Design review: an antibody Fv against an Xre/MbcA/ParS toxin-binding domain protein

The target is the antitoxin Xre/MbcA/ParS toxin-binding domain-containing protein from Ferrovibrio sp., and the sequence shown may be one domain of it. Nothing here was tested at the bench: the structures and the effects on binding are all a model's predictions.

Target sequence: MEFLQETVDILGGRTVFHRRFDTPRQFDQAVRQGLPATSIASLQLGYGIRPQSILPDSTWKRRQKAGRLSPDESDKAVRIGHVLALARHVLGDDAMVRSFLNHPHPELAGDQPVNAILSEIGAREVEAILWRIFYGLPA

The starting design was an antibody Fv, a VH paired with a VL. Residues are numbered sequentially along each chain as shown.

Starting design: VH: QVQLQESGPGLVKPSETLSLTCSVSGASITSANLIWIRQPAGKGLEWIGRFTQEGVFLYNPSLRSRVTMSVDTSKNQFSLKLTSVTAADTAVYYCARTREGSDAGIVLDYWGQGTLVTVSS VL: DIQMTQSPATLSASVGDRVSITCRASQSIDDMLAWYQQKPGKAPKLLIYKASTLESGVPSRFSGSGSGSEFTLTISSLQPDDFAIYYCQQLGGRSLTFGQGTKVEIK

Predicted structure:
């Protein structure tokens, strides 16, 4: 998994996980068991991605009380975190990442990257845009 | 046919802001990557920042805190501001452009003639 | 950032000589490297991209080789028009990092 440590840090790092992950396999094991619910709060705090964009509001309230996400919710949080890690790598700082996330993009049919990354296909489209930016390549 | 021309004041006082504009003819500023590059006398080339086809600005980390770029698509212009200048910012400033549709990365096919900016009291 | 190191810094040669300039990257950049020529008072001019692809209009006496982290620009028979400063530029990263330059001057 590219950008493992950066993805973990975006999801809250040691404050959320209380450990380090040295390999992608170790992190995948944590995802399959369910990540701490605070990992979604880290996405909101860092990039304005609302928990209700990731899971229904009533489910989010239950996850906060229980303290853990489901494996499927954890996988979605990791996908979002990974795209944000790539964005940080390409764009250079969090202010530039937030600007990119909120700017409508023609290759997303005018959608904002912050909305597109909420689905698997949209996340892959945003990753492709970021790599074209990085290498200066045409669409 | 693609031509780039840098313009702006040739003399800037220390601590003030250096402002330059690149005027592009023969192609749209949104159809390729545009780059600001500088070269102090007798020294090498340093990129300052890049405007991408996706409308994103990327900056040299060593200059990030002092540099801002902008575009005016109606005038086909690409502009640079560098704040809090010192004598170390004295250089020839170039704008450069990639060719359209290249899959070779950031290859600088087109260069302006350059403009000397001197930072002096 | 990827650092680019050129050698030598200065090269003295005669017309007709075969000369070579080396550029090393601090990490692998595959074939993502360009070479530029710059004459006094002029902007740089693209010679070679993708390590070995000659730009249109550039004389065939110029050639590029290498991949990974070590690259060479070769001029097979130096001409009077070739006395200039040469720069490599990496194309494999976010930054546009140039080598320090190599001045080729008349002996």
């Amino acid at each position: 998994m590219e950008f493992l440590q950066e993805t973990v840090d975006i999801l809250g790092g040691r404050t959320v996980f209380h450990r380090r992950f040295d390999t992608p396999r170790q992190f995948d094991q944590a995802v399959r068991q369910g990540l701490p619910a605070t990992s979604i709060a880290s996405l909101q705090l860092g990039y304005g991605i609302r928990p209700q964009s990731i899971l229904p509001d009533s489910t989010w309230k239950r996850r906060q009380k229980a303290g853990r996400l489901s494996p499927d919710e954890s996988d979605k949080a990791v996908r979002i975190g990974h795209v944000l890690a790539l964005a940080r790598h390409v764009l250079g700082d969090d202010a530039m990442v937030r600007s990119f996330l909120n700017h409508p993009h023609p290759e997303l049919a005018g959608d904002q990257p912050v909305n597109a990354i909420l689905s698997e296909i949209g996340a892959r489209e945003v990753e492709a845009i970021l790599w074209r930016i990085f290498y200066g390549l045409p669409a | 046919q693609v031509q780039l021309q840098e313009s702006g004041p040739g003399l800037v006082k220390p601590s003030e802001t250096l402002s330059l504009t690149c005027s592009v003819s023969g192609a749209s500023i949104t159809s390729a990557n545009l780059i600001w590059i500088r070269q102090p006398a007798g020294k090498g080339l340093e990129w300052i920042g890049r405007f991408t086809q996706e409308g994103v600005f990327l900056y040299n980390p060593s200059l990030r805190s002092r540099v801002t770029m902008s575009v005016d698509t109606s005038k086909n212009q690409f502009s640079l501001k560098l704040t809090s200048v010192t004598a170390a910012d004295t250089a020839v400033y170039y704008c450069a452009r990639t060719r359209e549709g290249s899959d070779a990365g950031i290859v600088l096919d087109y260069w302006g003639q350059g403009t000397l900016v001197t930072v002096s009291s | 950032d990827i650092q680019m190191t050129q050698s030598p810094a200065t090269l003295s040669a005669s017309v007709g000589d075969r000369v070579s300039i080396t550029c090393r990257a601090s990490q692998s950049i595959d074939d993502m490297l360009a070479w530029y020529q710059q004459k006094p008072g002029k902007a740089p001019k693209l010679l070679i991209y993708k390590a070995s692809t000659l730009e249109s209009g550039v004389p065939s006496r110029f050639s590029g080789s290498g991949s990974g982290s070590e690259f060479t620009l070769t001029i097979s028979s130096l001409q009077p028009d070739d006395f200039a400063i040469y720069y490599c530029q990496q194309l494999g990263g976010r930054s546009l990092t140039f080598g320090q330059g190599t001045k080729v001057e008349i002996k």

In the modelled complex, the Fv sat on the end of the target's chain, where a helix running through I133 and Y135 gives way to a loop at G136, and on a neighboring stretch from V90 to M96. In VH, the side chains of N33 (CDR-H1) and R50 (CDR-H2) hydrogen-bonded to target backbone, N33 at G136 and R50 at I133 and F134. Also in CDR-H2, L58 lay against target L91 and I133, Y59 met M96, and E54 rested on H105 and I133 while sitting close to the like-charged E107. Framework R64 formed a salt bridge with target D93, and I106 in CDR-H3 covered Y135 and G136. In VL, R94 (CDR-L3) lay against V90 and F134, and its side chain hydrogen-bonded to the backbone of V90 and L91.

Each candidate below was built on the best design so far, called the parent.

1. The first candidate carried two substitutions: G to D at position 105 of VH, in CDR-H3, and R to T at position 94 of VL, in CDR-L3. VH G105 had only grazed target Y135, G136 and L137, while VL R94 made the backbone hydrogen bonds and the contacts with V90 and F134 described above. Predicted affinity decreased sharply, and the parent was kept. The model could not place this candidate on the target with confidence, so there were no new contacts to read. Threonine is shorter than arginine and uncharged, which may have cost the light chain its hold, but D105 changed at the same time and the blame cannot be divided.

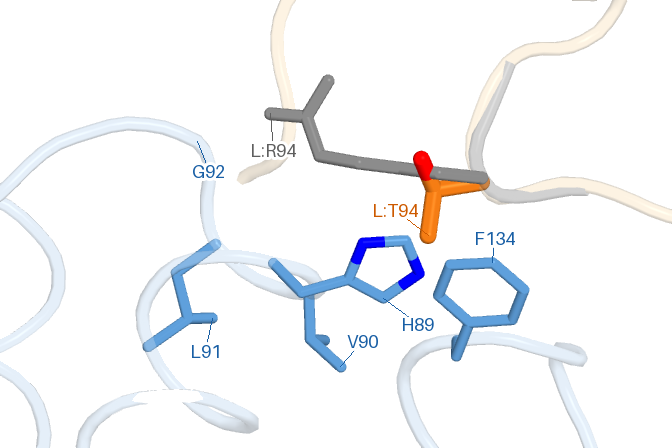
VL R94T beside target residues H89, V90, L91, G92 and F134, with the old side chain in gray, the new one in orange and the target in blue. These views use one predicted model apiece and draw its polar contacts as dashes; the discussion ignores those that don't recur across predictions.

2. The next candidate made a single substitution, R to L at position 94 of VL. The parent's arginine still had its hydrogen bonds to the backbone of target V90 and L91 and its contacts with V90 and F134. The change was computed to be strongly unfavorable, and the parent stayed in place. Once again no trustworthy placement emerged. Leucine is greasy enough to suit V90 and F134 but cannot hydrogen-bond through its side chain, so the polar end of the arginine was probably what mattered. With no other edit present, this loss belongs to position 94.

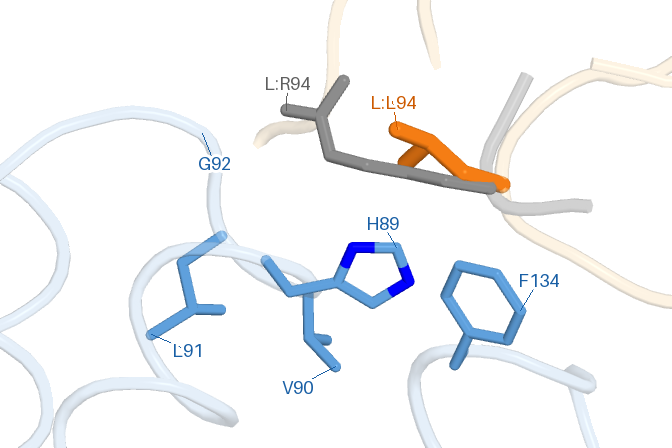
VL R94L beside target residues H89, V90, L91, G92 and F134.

3. Here G became R at position 105 of VH. The glycine, with no side chain to offer, had made only slight contact with target Y135, G136 and L137. The model gave a predicted gain, and this candidate became the new parent. R105 now lay against target Y135. Nearby in CDR-H2, VH Q53 came to rest on P138, while E54 hydrogen-bonded to H105 and touched I129. A likely reason is size: a long side chain can cover part of an aromatic ring that glycine leaves bare.

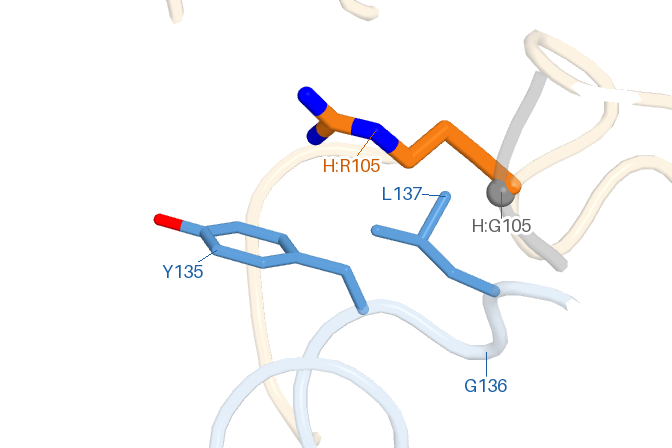
VH G105R beside target residues Y135, G136 and L137.

4. Two VH substitutions were paired: Y to I at position 59 in CDR-H2, and S to F at position 102 in CDR-H3. In the parent, Y59 brushed target M96, and S102 lightly touched L137 and P138. Predicted affinity decreased, so the parent was retained. I59 had no lasting contact with the target, and F102 only skimmed P138. The bulky phenylalanine evidently did not turn its size into useful contact, though the pair does not show which substitution did the harm.

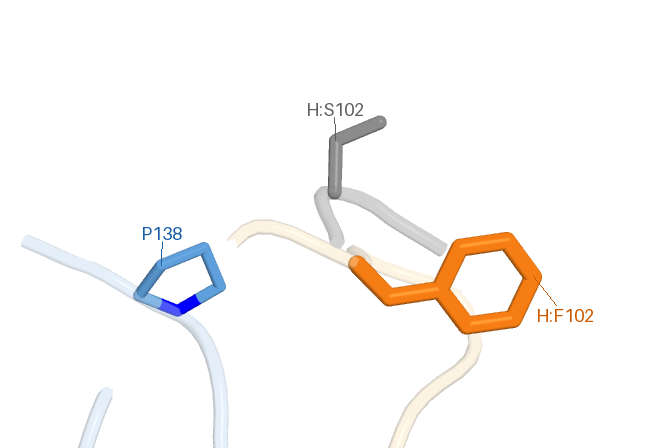
VH S102F beside target residue P138.

5. This candidate changed two neighbors in CDR-H2 of VH, V to M at position 56 and F to L at position 57. V56 had been in contact with target I133, and F57 had lightly touched M96. The result was a large predicted loss, and the parent was unchanged. The model settled on no reliable arrangement of the two proteins. All four side chains are hydrophobic, so a difference in shape and size is the likelier cause, but the two positions were not separated.

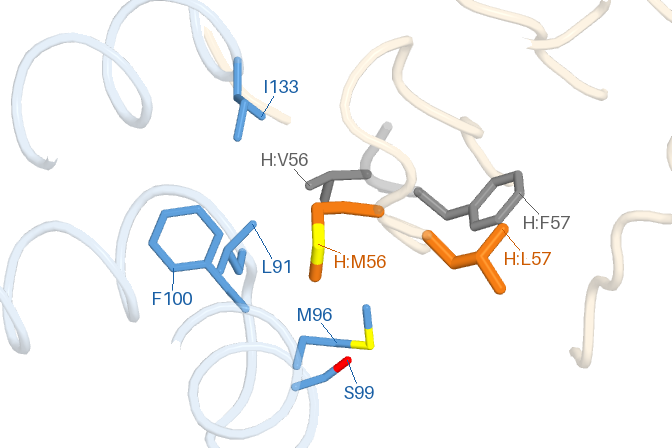
VH V56M and F57L beside target residues L91, M96, S99, F100 and I133.

6. At position 33 of VH, in CDR-H1, N was replaced by H. The asparagine side chain had hydrogen-bonded to the backbone of target G136. The swap was computed to be highly unfavorable, and the parent carried on. No dependable pose was found, so the fate of that hydrogen bond is unknown. Histidine can also form hydrogen bonds, which suggests that its larger ring, rather than a lack of polarity, was the problem.

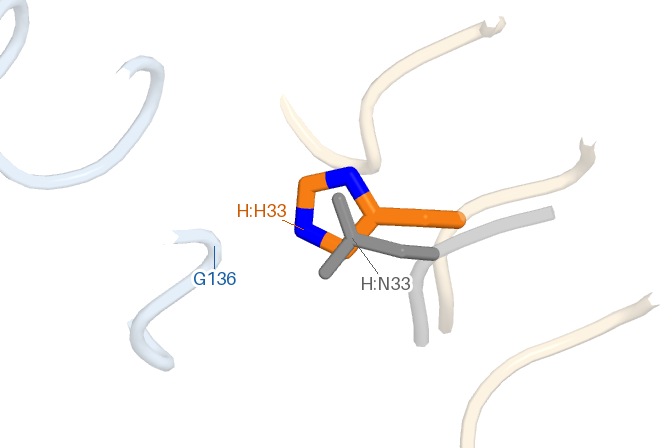
VH N33H beside target residue G136.

7. Two more VH substitutions came together: Y to Q at position 59 in CDR-H2, and G to D at position 101 in CDR-H3. Y59 had brushed target M96, and G101 had slightly touched P138. The model predicted a severe drop in affinity, and the parent stood. Neither Q59 nor D101 kept a steady contact, and VH L58 also lost its place against target I133. Putting polar and charged groups beside hydrophobic M96 and P138 may explain the loss, but the share of each is unresolved.

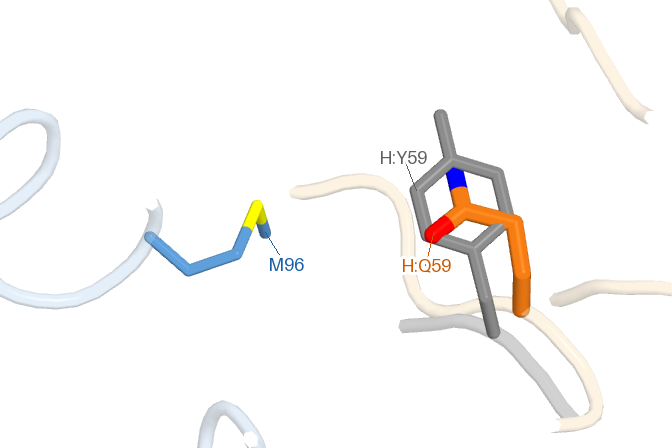
VH Y59Q beside target residue M96.

8. The substitution here was T to Y at position 52 of VH, in CDR-H2. The threonine had only just reached target I133. Predicted affinity increased, and the candidate replaced the parent. Y52 spread across target R132, I133, G136 and L137, and its side chain hydrogen-bonded to the backbone of L137. Around it, VH Q53 exchanged its contact with P138 for a hydrogen bond to H105, while E54 gave up its own bond to H105 and was no longer close to E107. Tyrosine probably suited this spot because it joins a broad aromatic surface to a polar group.

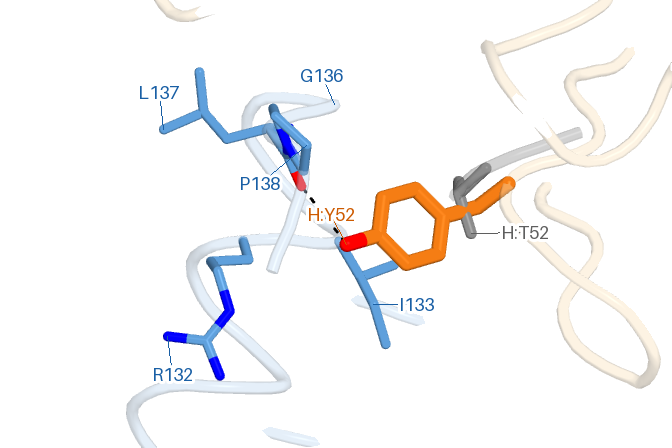
VH T52Y beside target residues R132, I133, G136, L137 and P138.

9. In CDR-H3 of VH, D was changed to Y at position 103. The aspartate had no steady contact with the target. Predicted affinity was essentially unchanged, and the parent was kept. Y103 did not settle on the target either, which fits the flat result.

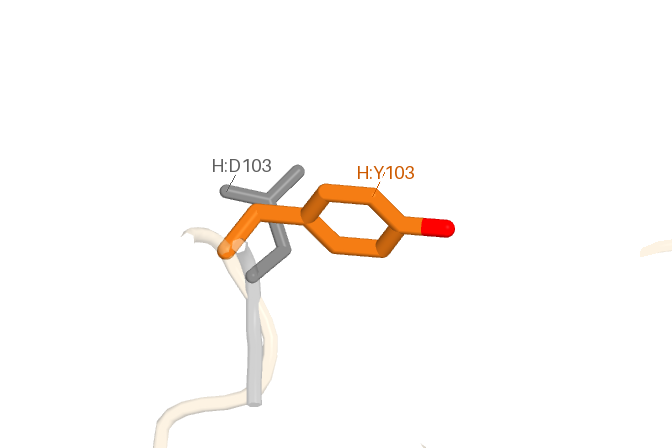
VH D103Y, with no target residue close enough to be drawn.

10. This candidate combined G to A at position 101 of VH, in CDR-H3, with M to I at position 32 of VL, in CDR-L1. VH G101 had skimmed target P138, and VL M32 had rested on Y135. Together they were computed to be unfavorable, and the parent remained. Both contacts disappeared. Isoleucine is branched and less extended than methionine, so it may not have reached Y135, but A101 could also have contributed.

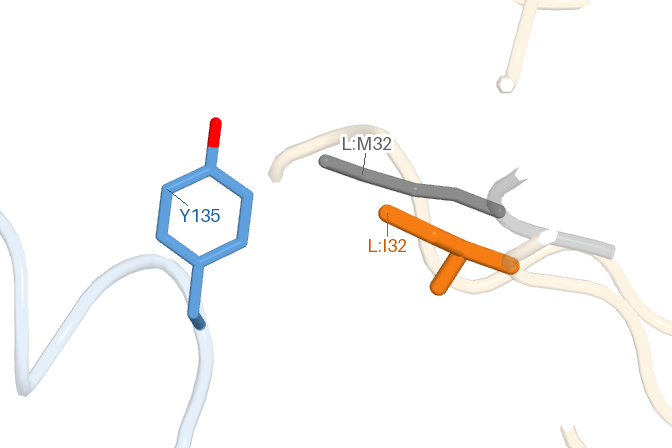
VL M32I beside target residue Y135.

11. Position 34 of VH, in CDR-H1, went from L to S. The leucine did not touch the target in any lasting way. The model saw no real difference, and the parent was not replaced. S34 made no contact either, though VH Y59 lost its packing against target M96. The contacts do not explain why that loss went without a penalty.

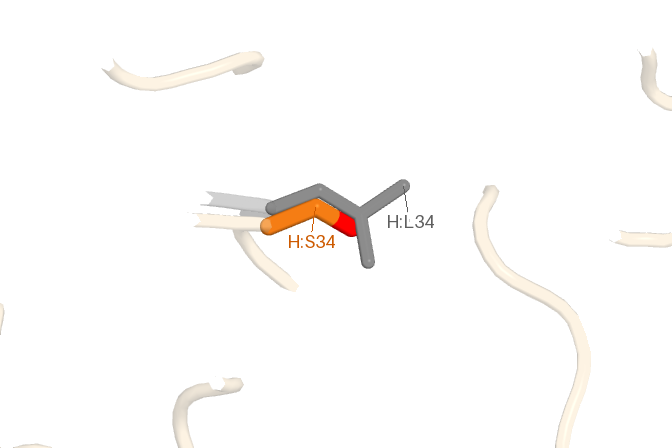
VH L34S, with no target residue close enough to be drawn.

12. Next, Q gave way to S at position 53 of VH, in CDR-H2. The glutamine had been hydrogen-bonded to target H105. Binding was predicted to hold about level, and the parent stayed. S53, a shorter side chain, had no steady contact. The bond to H105 therefore seems to have added little to the prediction.

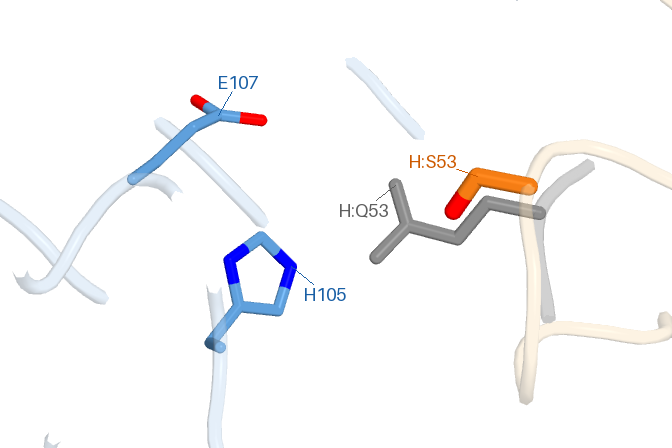
VH Q53S beside target residues H105 and E107.

13. D to Y at position 103 of VH returned, this time with L to H at position 91 of VL, in CDR-L3. D103 had no steady contact in the parent, and VL L91 had only grazed target Y135. The pair brought a predicted gain and became the new parent. Y103 now lay against target L137 and P138, a plausible match of aromatic and hydrophobic surfaces. H91 made no steady contact, but the backbone of its neighbor R94 formed a hydrogen bond with the backbone of target F134. Since D103Y alone had changed little on this same parent, the gain seems to depend on H91 or on the combination; H91 was never tried alone.

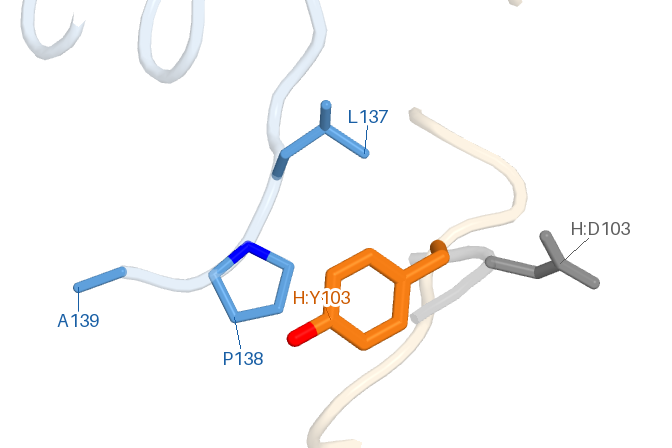
VH D103Y beside target residues L137, P138 and A139.

14. The last candidate replaced S with R at position 102 of VH, in CDR-H3. The serine had made faint contact with target L137 and P138. Predicted affinity decreased, and the parent was kept. R102 had no steady contact with the target. A long, charged side chain probably sat poorly beside those two hydrophobic residues.

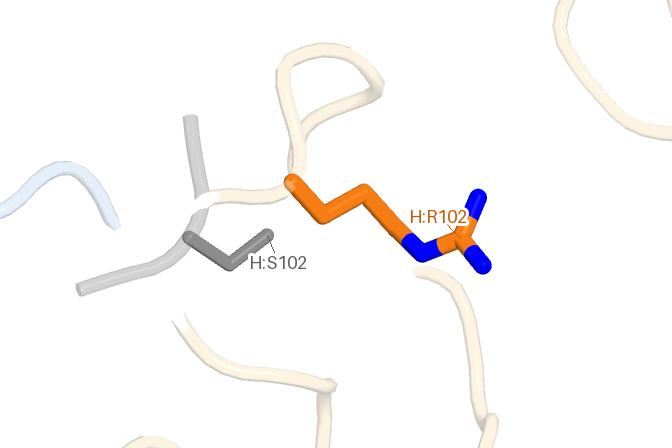
VH S102R, with no target residue close enough to be drawn.

The best design was therefore the candidate from trial 13, carrying T52Y, D103Y and G105R in VH and L91H in VL. Its predicted affinity was far better than that of the starting design, and its modelled interface was confident.

Final design: VH: QVQLQESGPGLVKPSETLSLTCSVSGASITSANLIWIRQPAGKGLEWIGRFYQEGVFLYNPSLRSRVTMSVDTSKNQFSLKLTSVTAADTAVYYCARTREGSYARIVLDYWGQGTLVTVSS VL: DIQMTQSPATLSASVGDRVSITCRASQSIDDMLAWYQQKPGKAPKLLIYKASTLESGVPSRFSGSGSGSEFTLTISSLQPDDFAIYYCQQHGGRSLTFGQGTKVEIK

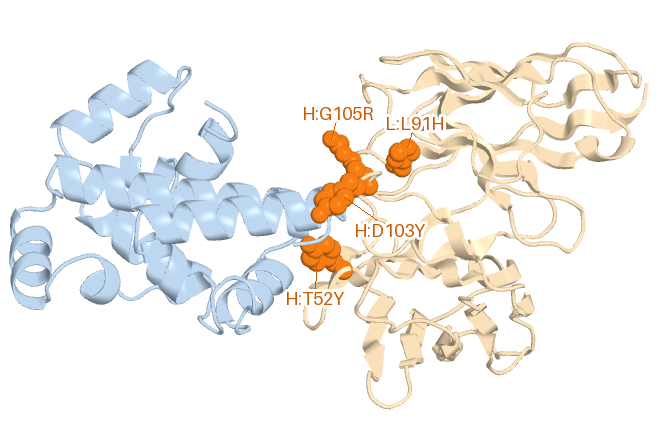
The whole final complex, with the target in pale blue, the binder in pale orange and the side chains that differ from the start shown as orange spheres.

What this target wants from a binder, as far as the predictions go, is a set of polar anchors on exposed backbone, with broad side chains over the hydrophobic end of its chain.

The clearest anchor was VL R94, which reached the backbone of target V90 and L91. Leucine alone was predicted to be very costly there, so the predictions favor keeping arginine. VH N33, at the backbone of G136, also looked intolerant, at least of histidine. VH R50, bonded to the backbone of I133 and F134, and VH R64, paired with D93, were never varied; keeping them is prudent but untested.

Around target I133 to P138, the predictions favored larger side chains at particular positions: tyrosine at VH 52, with both surface and a hydrogen bond, and arginine at VH 105, against Y135. Tyrosine at VH 103 was favored only alongside histidine at VL 91. Size was no general remedy, since arginine at VH 102 was unfavorable and phenylalanine there appeared in a losing pair. Small serine remains the better choice at that position.

Some cautions are weaker because edits came together. Changes at VH 56 and 57, at VH 59 and 101, and at VL 32 appeared only in losing pairs, so the parent residues are the safer choice without being proven essential. VH 34 and 53 tolerated serine with little predicted change, which makes them reasonable places to adjust other properties. Above all, the predictions advise against giving up the hydrogen bonds of VL R94, or placing a charged side chain at VH 102 beside L137 and P138.